Side chain replacements in a minibinder for a DUF1330 protein

The target is a DUF1330 domain-containing protein from Sphingomonadaceae.

Target sequence: MAALMIIYMNITDDSWMESYFAEVPKLLAEYGAETIAGSRHIMRIEGAMPEPDRMAVLRFPSIDAIERFMADERYQPWRQERQRGAAAEIFVFDNAVKRGELA

Starting minibinder sequence: SEEREREKEEVLAKLRAFLDELARRAAEAGSSGAALEEIRLDAGAAAFYLLFEHSEFLDEIIEVFKEYPGVPHLDEVRKLLEAVR

Modelled complex:
């Protein structure tokens, strides 16, 4: 069963991003991850949560794949650099519905 | 908006420069498997980044990839982008 990872991010220091996005997507691909959507242009429709600088949706083959990626020792230095330069809220859930079936 | 349009043109210009560089690397690689694999990985990472930061420009990003026919692996990356659309 596929899983979605929803990312809200506020960036305080962007110096980590160039090297991160040059390498981390290669590791993500080993876990079957794909970015479905992402944007720097976020519009509040409702609510009081601070507006993020970025939102993204990633799809993984499973929750287990997400957990293994997050625990991968190769990711930990990159994770630390991201956490130093950005505040992220990351949520995951199972996606039982395929994209075409939502229409 | 004028700000969104300027951002789009900057993103697309940077993408063209990046793909120009990948095309040059592909021409220099010839049949080197290692060099071609590096190109595949770099193109994939760029596509991931573009979707993460700029998926609102996905149609235009796909059109830029079409400007590079015959460059190893770029057709595969374009198809991945089209599948997300």
């Amino acid at each position: 069963m596929a899983a979605l990872m929803i990312i809200y991010m506020n960036i305080t220091d962007d110096s980590w991003m160039e090297s991160y996005f040059a390498e981390v997507p290669k590791l993500l691909a080993e876990y079957g991850a794909e970015t479905i959507a992402g944007s720097r242009h976020i519009m509040r429709i409702e609510g009081a949560m601070p507006e993020p600088d970025r939102m993204a949706v990633l799809r993984f083959p499973s929750i287990d794949a997400i957990e293994r990626f997050m625990a991968d020792e190769r990711y930990q230095p990159w994770r630390q650099e991201r956490q130093r330069g950005a505040a992220a809220e990351i949520f995951v859930f199972d996606n039982a519905v395929k994209r075409g079936e939502l229409a | 908006s004028e700000e969104r349009e300027r951002e789009k043109e900057e993103v697309l210009a940077k993408l063209r420069a990046f793909l120009d560089e990948l095309a040059r690397r592909a021409a220099e690689a010839g049949s080197s498997g290692a060099a071609l694999e590096e190109i595949r990985l770099d193109a994939g990472a760029a596509a991931f980044y573009l979707l993460f930061e700029h998926s609102e420009f996905l149609d235009e990003i796909i059109e830029v990839f079409k400007e590079y026919p015959g460059v190893p692996h770029l057709d595969e990356v374009r198809k991945l982008l089209e599948a997300v659309r």

Every structure and outcome here reflects how a computer model sees the interface, and none comes from a laboratory measurement.

What happens when Leu51 to Tyr is made in the second helix of the starting binder?

Result: Predicted binding is much weaker. Leu51 rests against the target's strand residue Thr35, and its backbone forms a hydrogen bond with that of the target's Gly38. The mutant cannot be placed reliably on the target, so there are no new contacts to read. A long, rigid ring may be too bulky where the two backbones come so close. The starting binder remains the working design, the one on which each mutant is built and against which it is judged.

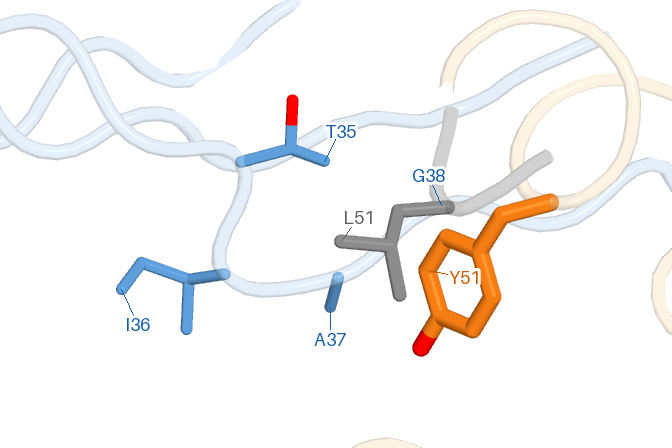
Leu51 to Tyr beside the target's Thr35, Ile36, Ala37 and Gly38, with the old side chain in gray, the new one in orange and target residues in blue. Here and below, any dashes link polar atoms that lie close in one sampled model; the description keeps to bonds found in a majority of the models.

How does the binder fare with Phe48 to Ala, a turn earlier in the same helix?

Result: The replacement is computed to be favorable. Phe48 touches the target's Phe21, Pro25, Leu28, Thr35 and Leu58, whereas alanine keeps only Pro25. Meanwhile the binder's Phe52 gains contact with the target's Met17 and Arg54, and the binder's Glu53 loses its packing against the target's Arg40 and Arg54. One reading is that removing the large ring lets the helix settle and seats Phe52 more fully. Ala48 joins the working design.

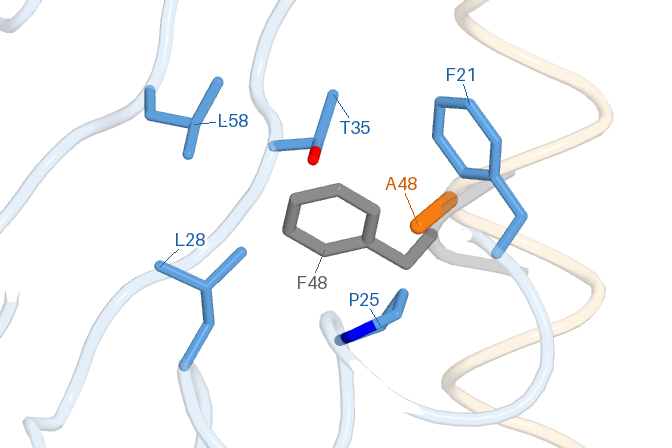
Phe48 to Ala, with the target's Phe21, Pro25, Leu28, Thr35 and Leu58.

What does Asp42 to Ser do, toward the start of the second helix?

Result: Predicted binding is reduced. Asp42 forms a salt bridge with Lys26 on a target helix, and the short, neutral serine hardly reaches that lysine. The binder's Glu38 pairs with Lys26 instead, but this apparently does not make up for the lost charge at position 42. Asp42 stays.

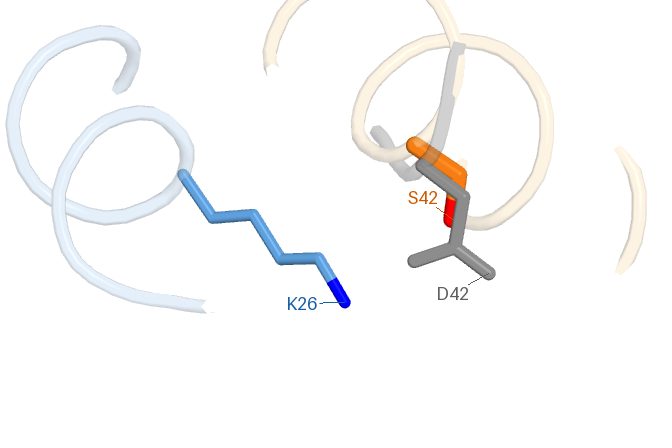
Asp42 to Ser, near the target's Lys26.

Does Leu80 to Phe, in the binder's fourth helix, make a difference?

Result: Predicted binding is essentially unchanged. Leu80 only grazes the target's Glu34, while the larger phenylalanine lies against both Glu34 and Ile36. The added contact brings no clear benefit, perhaps because it lies at the edge of the interface. The working design keeps Leu80.

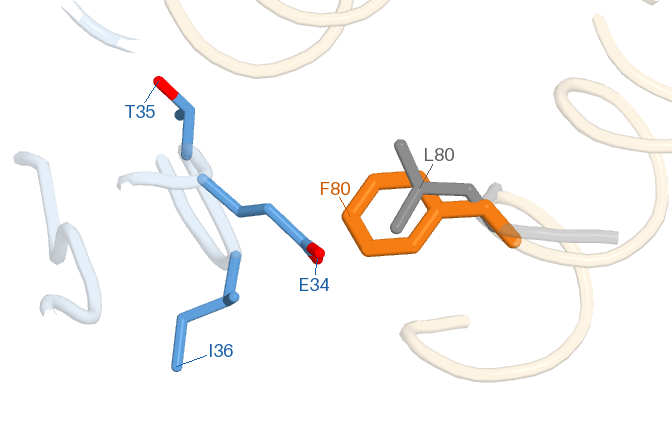
Leu80 to Phe, alongside the target's Glu34, Thr35 and Ile36.

What is the effect of Phe52 to Tyr, in the second helix?

Result: This is computed to be strongly unfavorable. Both rings touch the target's Met9, Met17, Phe21, Arg54 and Ala56, so the list of neighbors does not explain the drop. Tyrosine adds a hydroxyl, which is probably costly to bury in such a largely nonpolar pocket. Next door, the binder's Glu53 gains packing against the target's Arg54 but loses its salt bridge with the target's Arg40. Phe52 is retained.

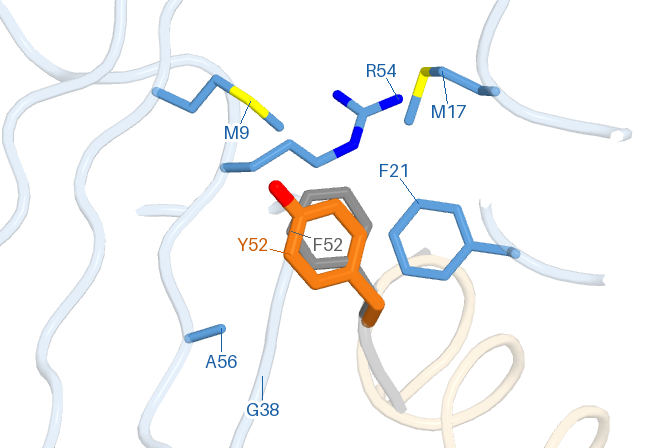
Phe52 to Tyr, among the target's Met9, Met17, Phe21, Gly38, Arg54 and Ala56.

And His54 to Gln, at the end of the binder's second helix?

Result: The replacement is expected to hurt. Histidine makes only a glancing contact with Arg40 on a target loop, and so does glutamine, so the contacts offer no explanation. A flat ring may suit the space beside the arginine better than a flexible amide does. The mutant is set aside.

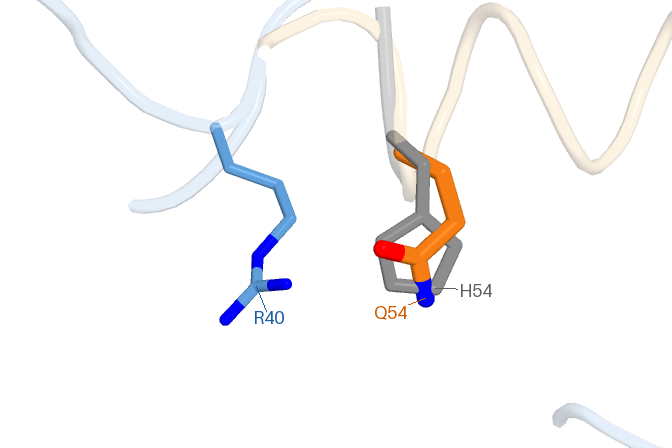
His54 to Gln, next to the target's Arg40.

How does the binder respond to Leu51 to Phe?

Result: Predicted binding is greatly reduced. Leucine sits against the target's Thr35, but with phenylalanine the model finds no dependable arrangement of the complex. Since tyrosine fares the same way, the likely trouble is the aromatic ring they share, and not the hydroxyl. The working design is left as it is.

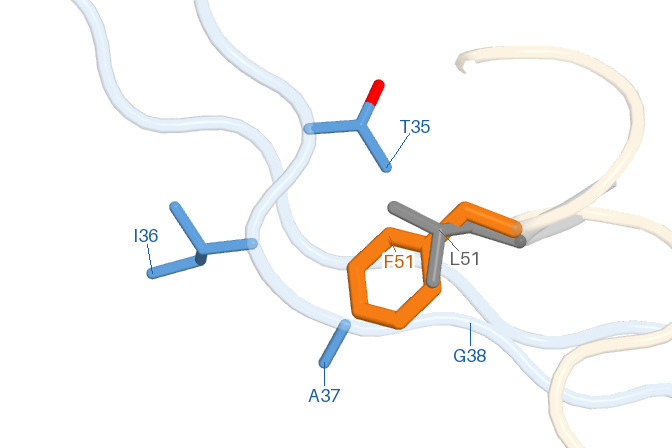
Leu51 to Phe, with the target's Thr35, Ile36, Ala37 and Gly38.

What about Leu51 to Ile at the same position?

Result: Predicted binding is stronger. Isoleucine keeps the contact with the target's Thr35 and adds one with Ala37 on the same strand. It has the same size as leucine but branches closer to the backbone, which seems to fit this surface without the bulk of a ring. The working design now carries Ala48 and Ile51.

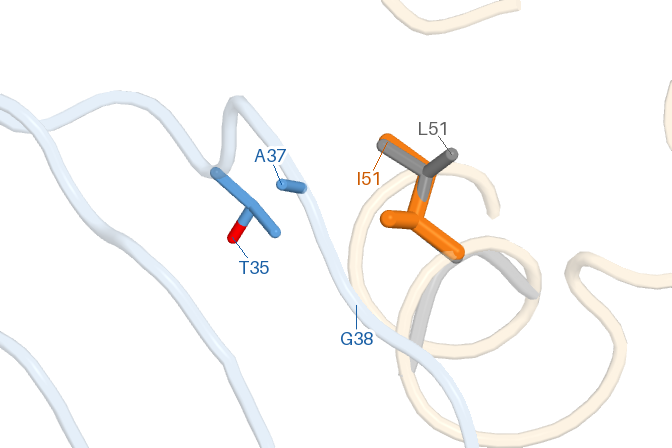
Leu51 to Ile, against the target's Thr35, Ala37 and Gly38.

With Ile51 now beside it, how does Phe52 to Tyr turn out?

Result: Once again, predicted binding is far weaker. Tyrosine keeps the target's Met17, Phe21, Arg54 and Ala56 as neighbors, but this time loses Met9. As before, the binder's Glu53 leans on the target's Arg54 and gives up its salt bridge with Arg40. The same outcome in both backgrounds supports the idea that the pocket accommodates a hydroxyl on the ring poorly. Phe52 stays.

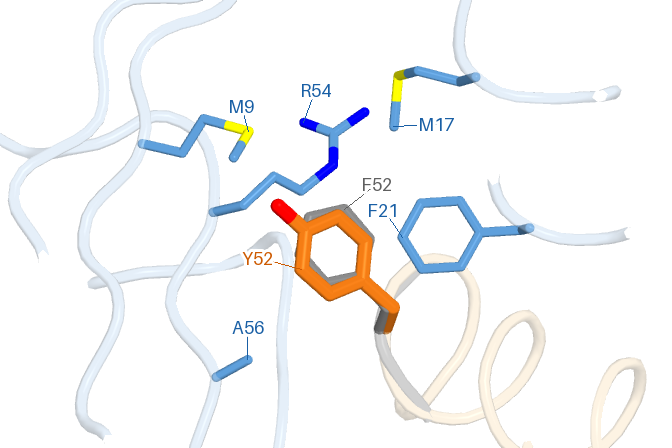
Phe52 to Tyr, surrounded by the target's Met9, Met17, Phe21, Arg54 and Ala56.

What follows from Glu56 to Pro, in the binder loop just after the second helix?

Result: The change is expected to hurt a great deal. Glu56 forms a salt bridge with the target's Arg40, and it both hydrogen bonds to and lies against the target's His41. Proline still touches His41 but makes neither polar interaction. It also restricts the backbone, which may add to the cost. Glu56 is kept.

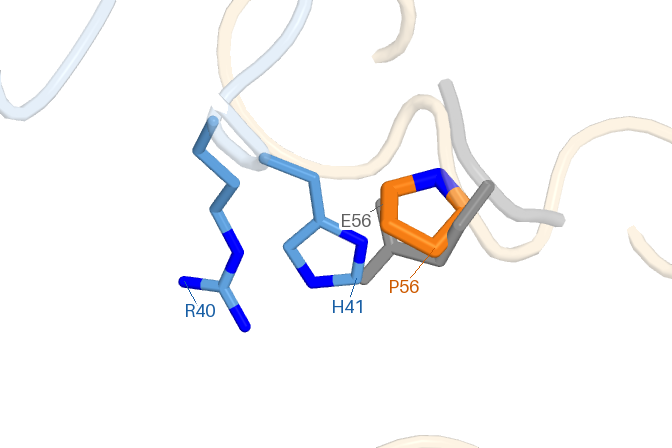
Glu56 to Pro, facing the target's Arg40 and His41.

How does His54 to Tyr compare with the working design?

Result: Predicted binding is improved. Where histidine just brushes the target's Arg40, tyrosine rests against it. A broad aromatic face can pair well with arginine's flat, positively charged end, which would also fit the poorer prediction for glutamine here. Tyr54 is carried forward with Ala48 and Ile51.

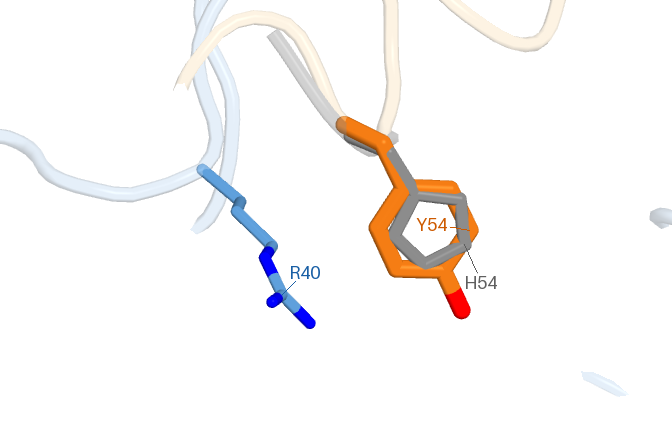
His54 to Tyr, beside the target's Arg40.

What comes of Leu41 to Ile, early in the second helix?

Result: The replacement is computed to be unfavorable. Either side chain lies against the target's Lys26, so the contacts do not account for the difference. Isoleucine is somewhat less suited to helices and may meet the lysine's hydrocarbon stem less well. The same swap that is predicted to help at position 51 does not transfer, and Leu41 stays.

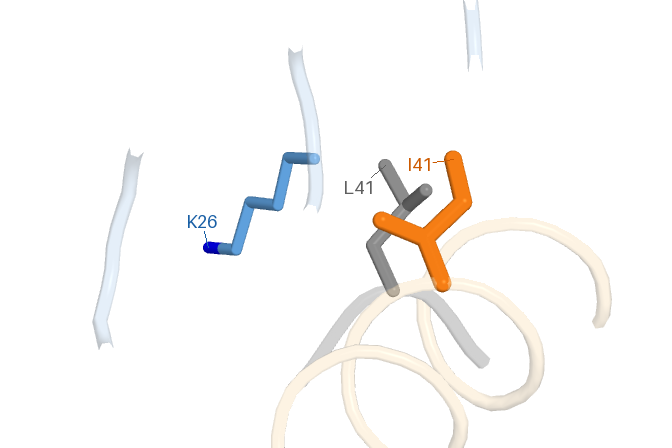
Leu41 to Ile, next to the target's Lys26.

What does Val84 to Trp do, near the end of the fourth helix?

Result: Predicted binding is weaker. Valine touches the target's Ile36. Tryptophan keeps that contact, reaches Ala37 and forms a hydrogen bond to the backbone of Ile36, but the binder's Phe52 loses touch with the target's Met9. The large ring may shift the binder enough to loosen the fit of Phe52, outweighing the local gains. Val84 is retained.

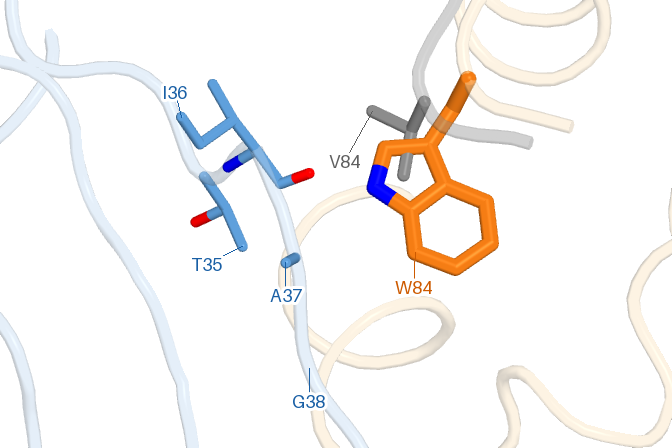
Val84 to Trp, along the target's Thr35, Ile36, Ala37 and Gly38.

Back in the binder's loop, what is the outcome of Glu56 to Tyr?

Result: This mutant has reduced predicted binding. Tyrosine lies against the target's His41 but lacks glutamate's hydrogen bond to it and the salt bridge with Arg40. The binder's Tyr54 also loses its contact with the target's Arg40. New contacts of the binder's Glu53 with that arginine and of its Leu80 with the target's Glu34 do not appear to compensate. Glu56 remains.

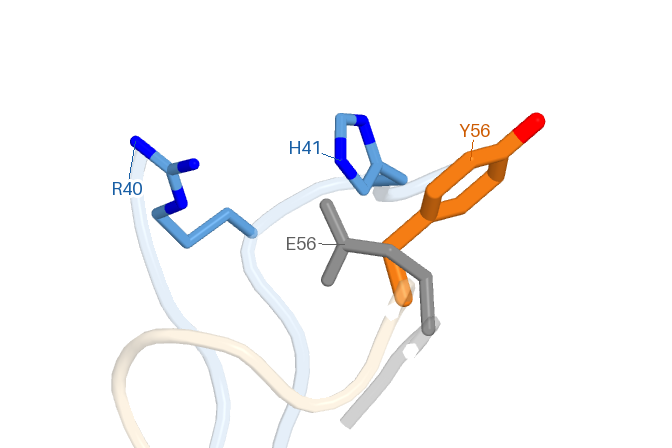
Glu56 to Tyr, with the target's Arg40 and His41.

How does Glu7 to Phe, in the binder's first helix, affect the design?

Result: It is expected to hurt. Glu7 forms a salt bridge with the target's Arg40, whereas phenylalanine can only lie against it, and the binder's Tyr54 loses its own contact with that arginine. Elsewhere the binder's Ala45 and Leu80 pick up the target's Lys26 and Glu34, respectively. Arg40 seems better served by a negative charge here than by another ring, and Glu7 stays.

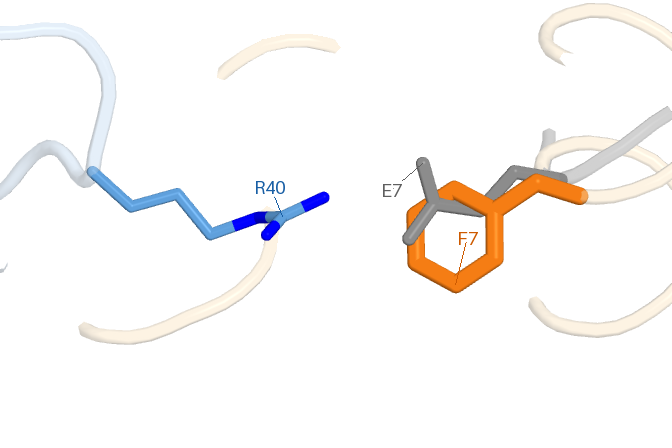
Glu7 to Phe, near the target's Arg40.

What happens with Phe52 to Thr in the second helix?

Result: The model predicts weaker binding. Threonine keeps the contact with the target's Phe21 but no longer reaches Met9, Met17, Arg54 or Ala56, although the binder's Glu53 gains packing against the target's Arg54. The small side chain presumably leaves the pocket underfilled. The predicted loss is smaller than with tyrosine, suggesting that empty space costs less here than an ill-fitting polar ring. Phe52 is kept.

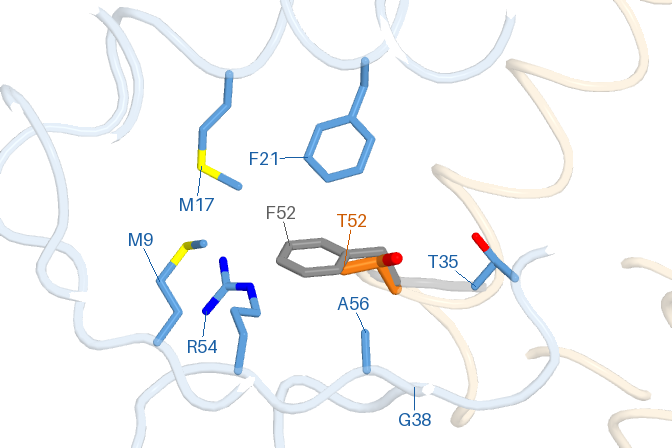
Phe52 to Thr, with the target's Met9, Met17, Phe21, Thr35, Gly38, Arg54 and Ala56.

How does Ala45 to Gly, also in the second helix, fare?

Result: The change is computed to be unfavorable. Alanine's methyl group sits against the target's Pro25, while glycine only skims Pro25 and Phe21. The binder's Leu80 gains contact with the target's Glu34, but this probably cannot offset the lost methyl and glycine's tendency to loosen a helix. Ala45 stays.

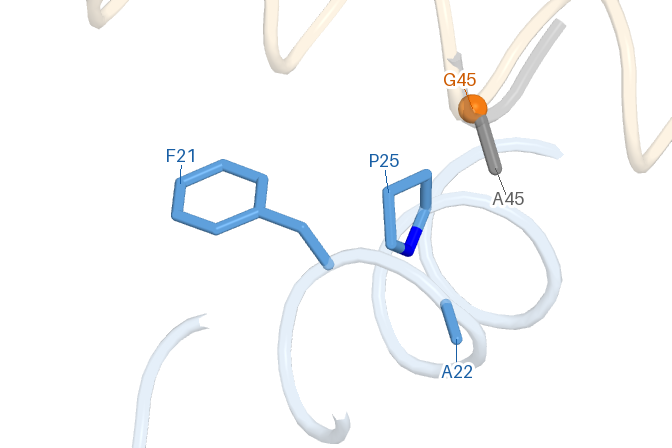
Ala45 to Gly, opposite the target's Phe21, Ala22 and Pro25.

What is the effect of Glu56 to Asp in the binder's loop?

Result: Predicted binding is reduced. Aspartate keeps the negative charge and still touches and hydrogen bonds to the target's His41, but the shorter side chain makes no salt bridge with Arg40. The binder's Tyr54 loses contact with that arginine, while its Glu53 gains packing there. Proline, tyrosine and aspartate all forfeit this salt bridge, so glutamate's reach probably matters as well as its charge. Glu56 is retained.

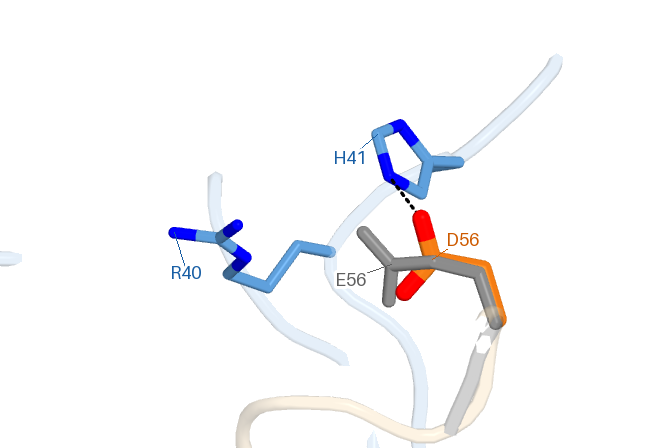
Glu56 to Asp, beside the target's Arg40 and His41.

Which design comes out best overall?

It is the working design with Phe48 to Ala, Leu51 to Ile and His54 to Tyr. Its predicted binding is much stronger than that of the starting binder, and its interface is modelled with confidence.

Final sequence: SEEREREKEEVLAKLRAFLDELARRAAEAGSSGAALEEIRLDAGAAAAYLIFEYSEFLDEIIEVFKEYPGVPHLDEVRKLLEAVR

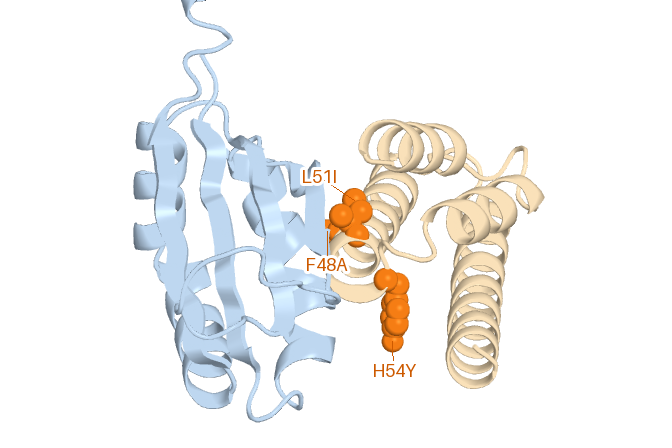
The whole final complex, with the target in pale blue, the binder in pale orange and the side chains that differ from the start as orange spheres.

What does this target want from a binder?

The predictions favor an interface carried by the binder's second helix and the loop after it. Phenylalanine at position 52 fills the pocket formed by the target's Met9, Met17, Phe21, Arg54 and Ala56. Around it, they favor alanines at 45 and 48 against the target's Pro25, and a compact isoleucine at 51 against its Thr35 and Ala37. Valine at 84 suffices beside the target's Ile36.

The target's positive residues are best met by acids with a neighbor to lie against them: the binder's Glu7, Glu56 and Tyr54 for Arg40, and its Asp42 and Leu41 for Lys26. Glu56 also holds the target's His41. The binder's Tyr49, Glu53 and Ser55 meet the target's Phe21, Arg54 and Gly38, respectively, but no mutant tests them.

The predictions argue most strongly against aromatic rings at 51, tyrosine at 52 and proline at 56. They also disfavor large rings at 48 and 84, threonine at 52, glycine at 45, and removing or shortening the acids that form salt bridges. Extra contacts alone are no guide, and appear to help only when Phe52 and the interactions around the target's Arg40 stay in place.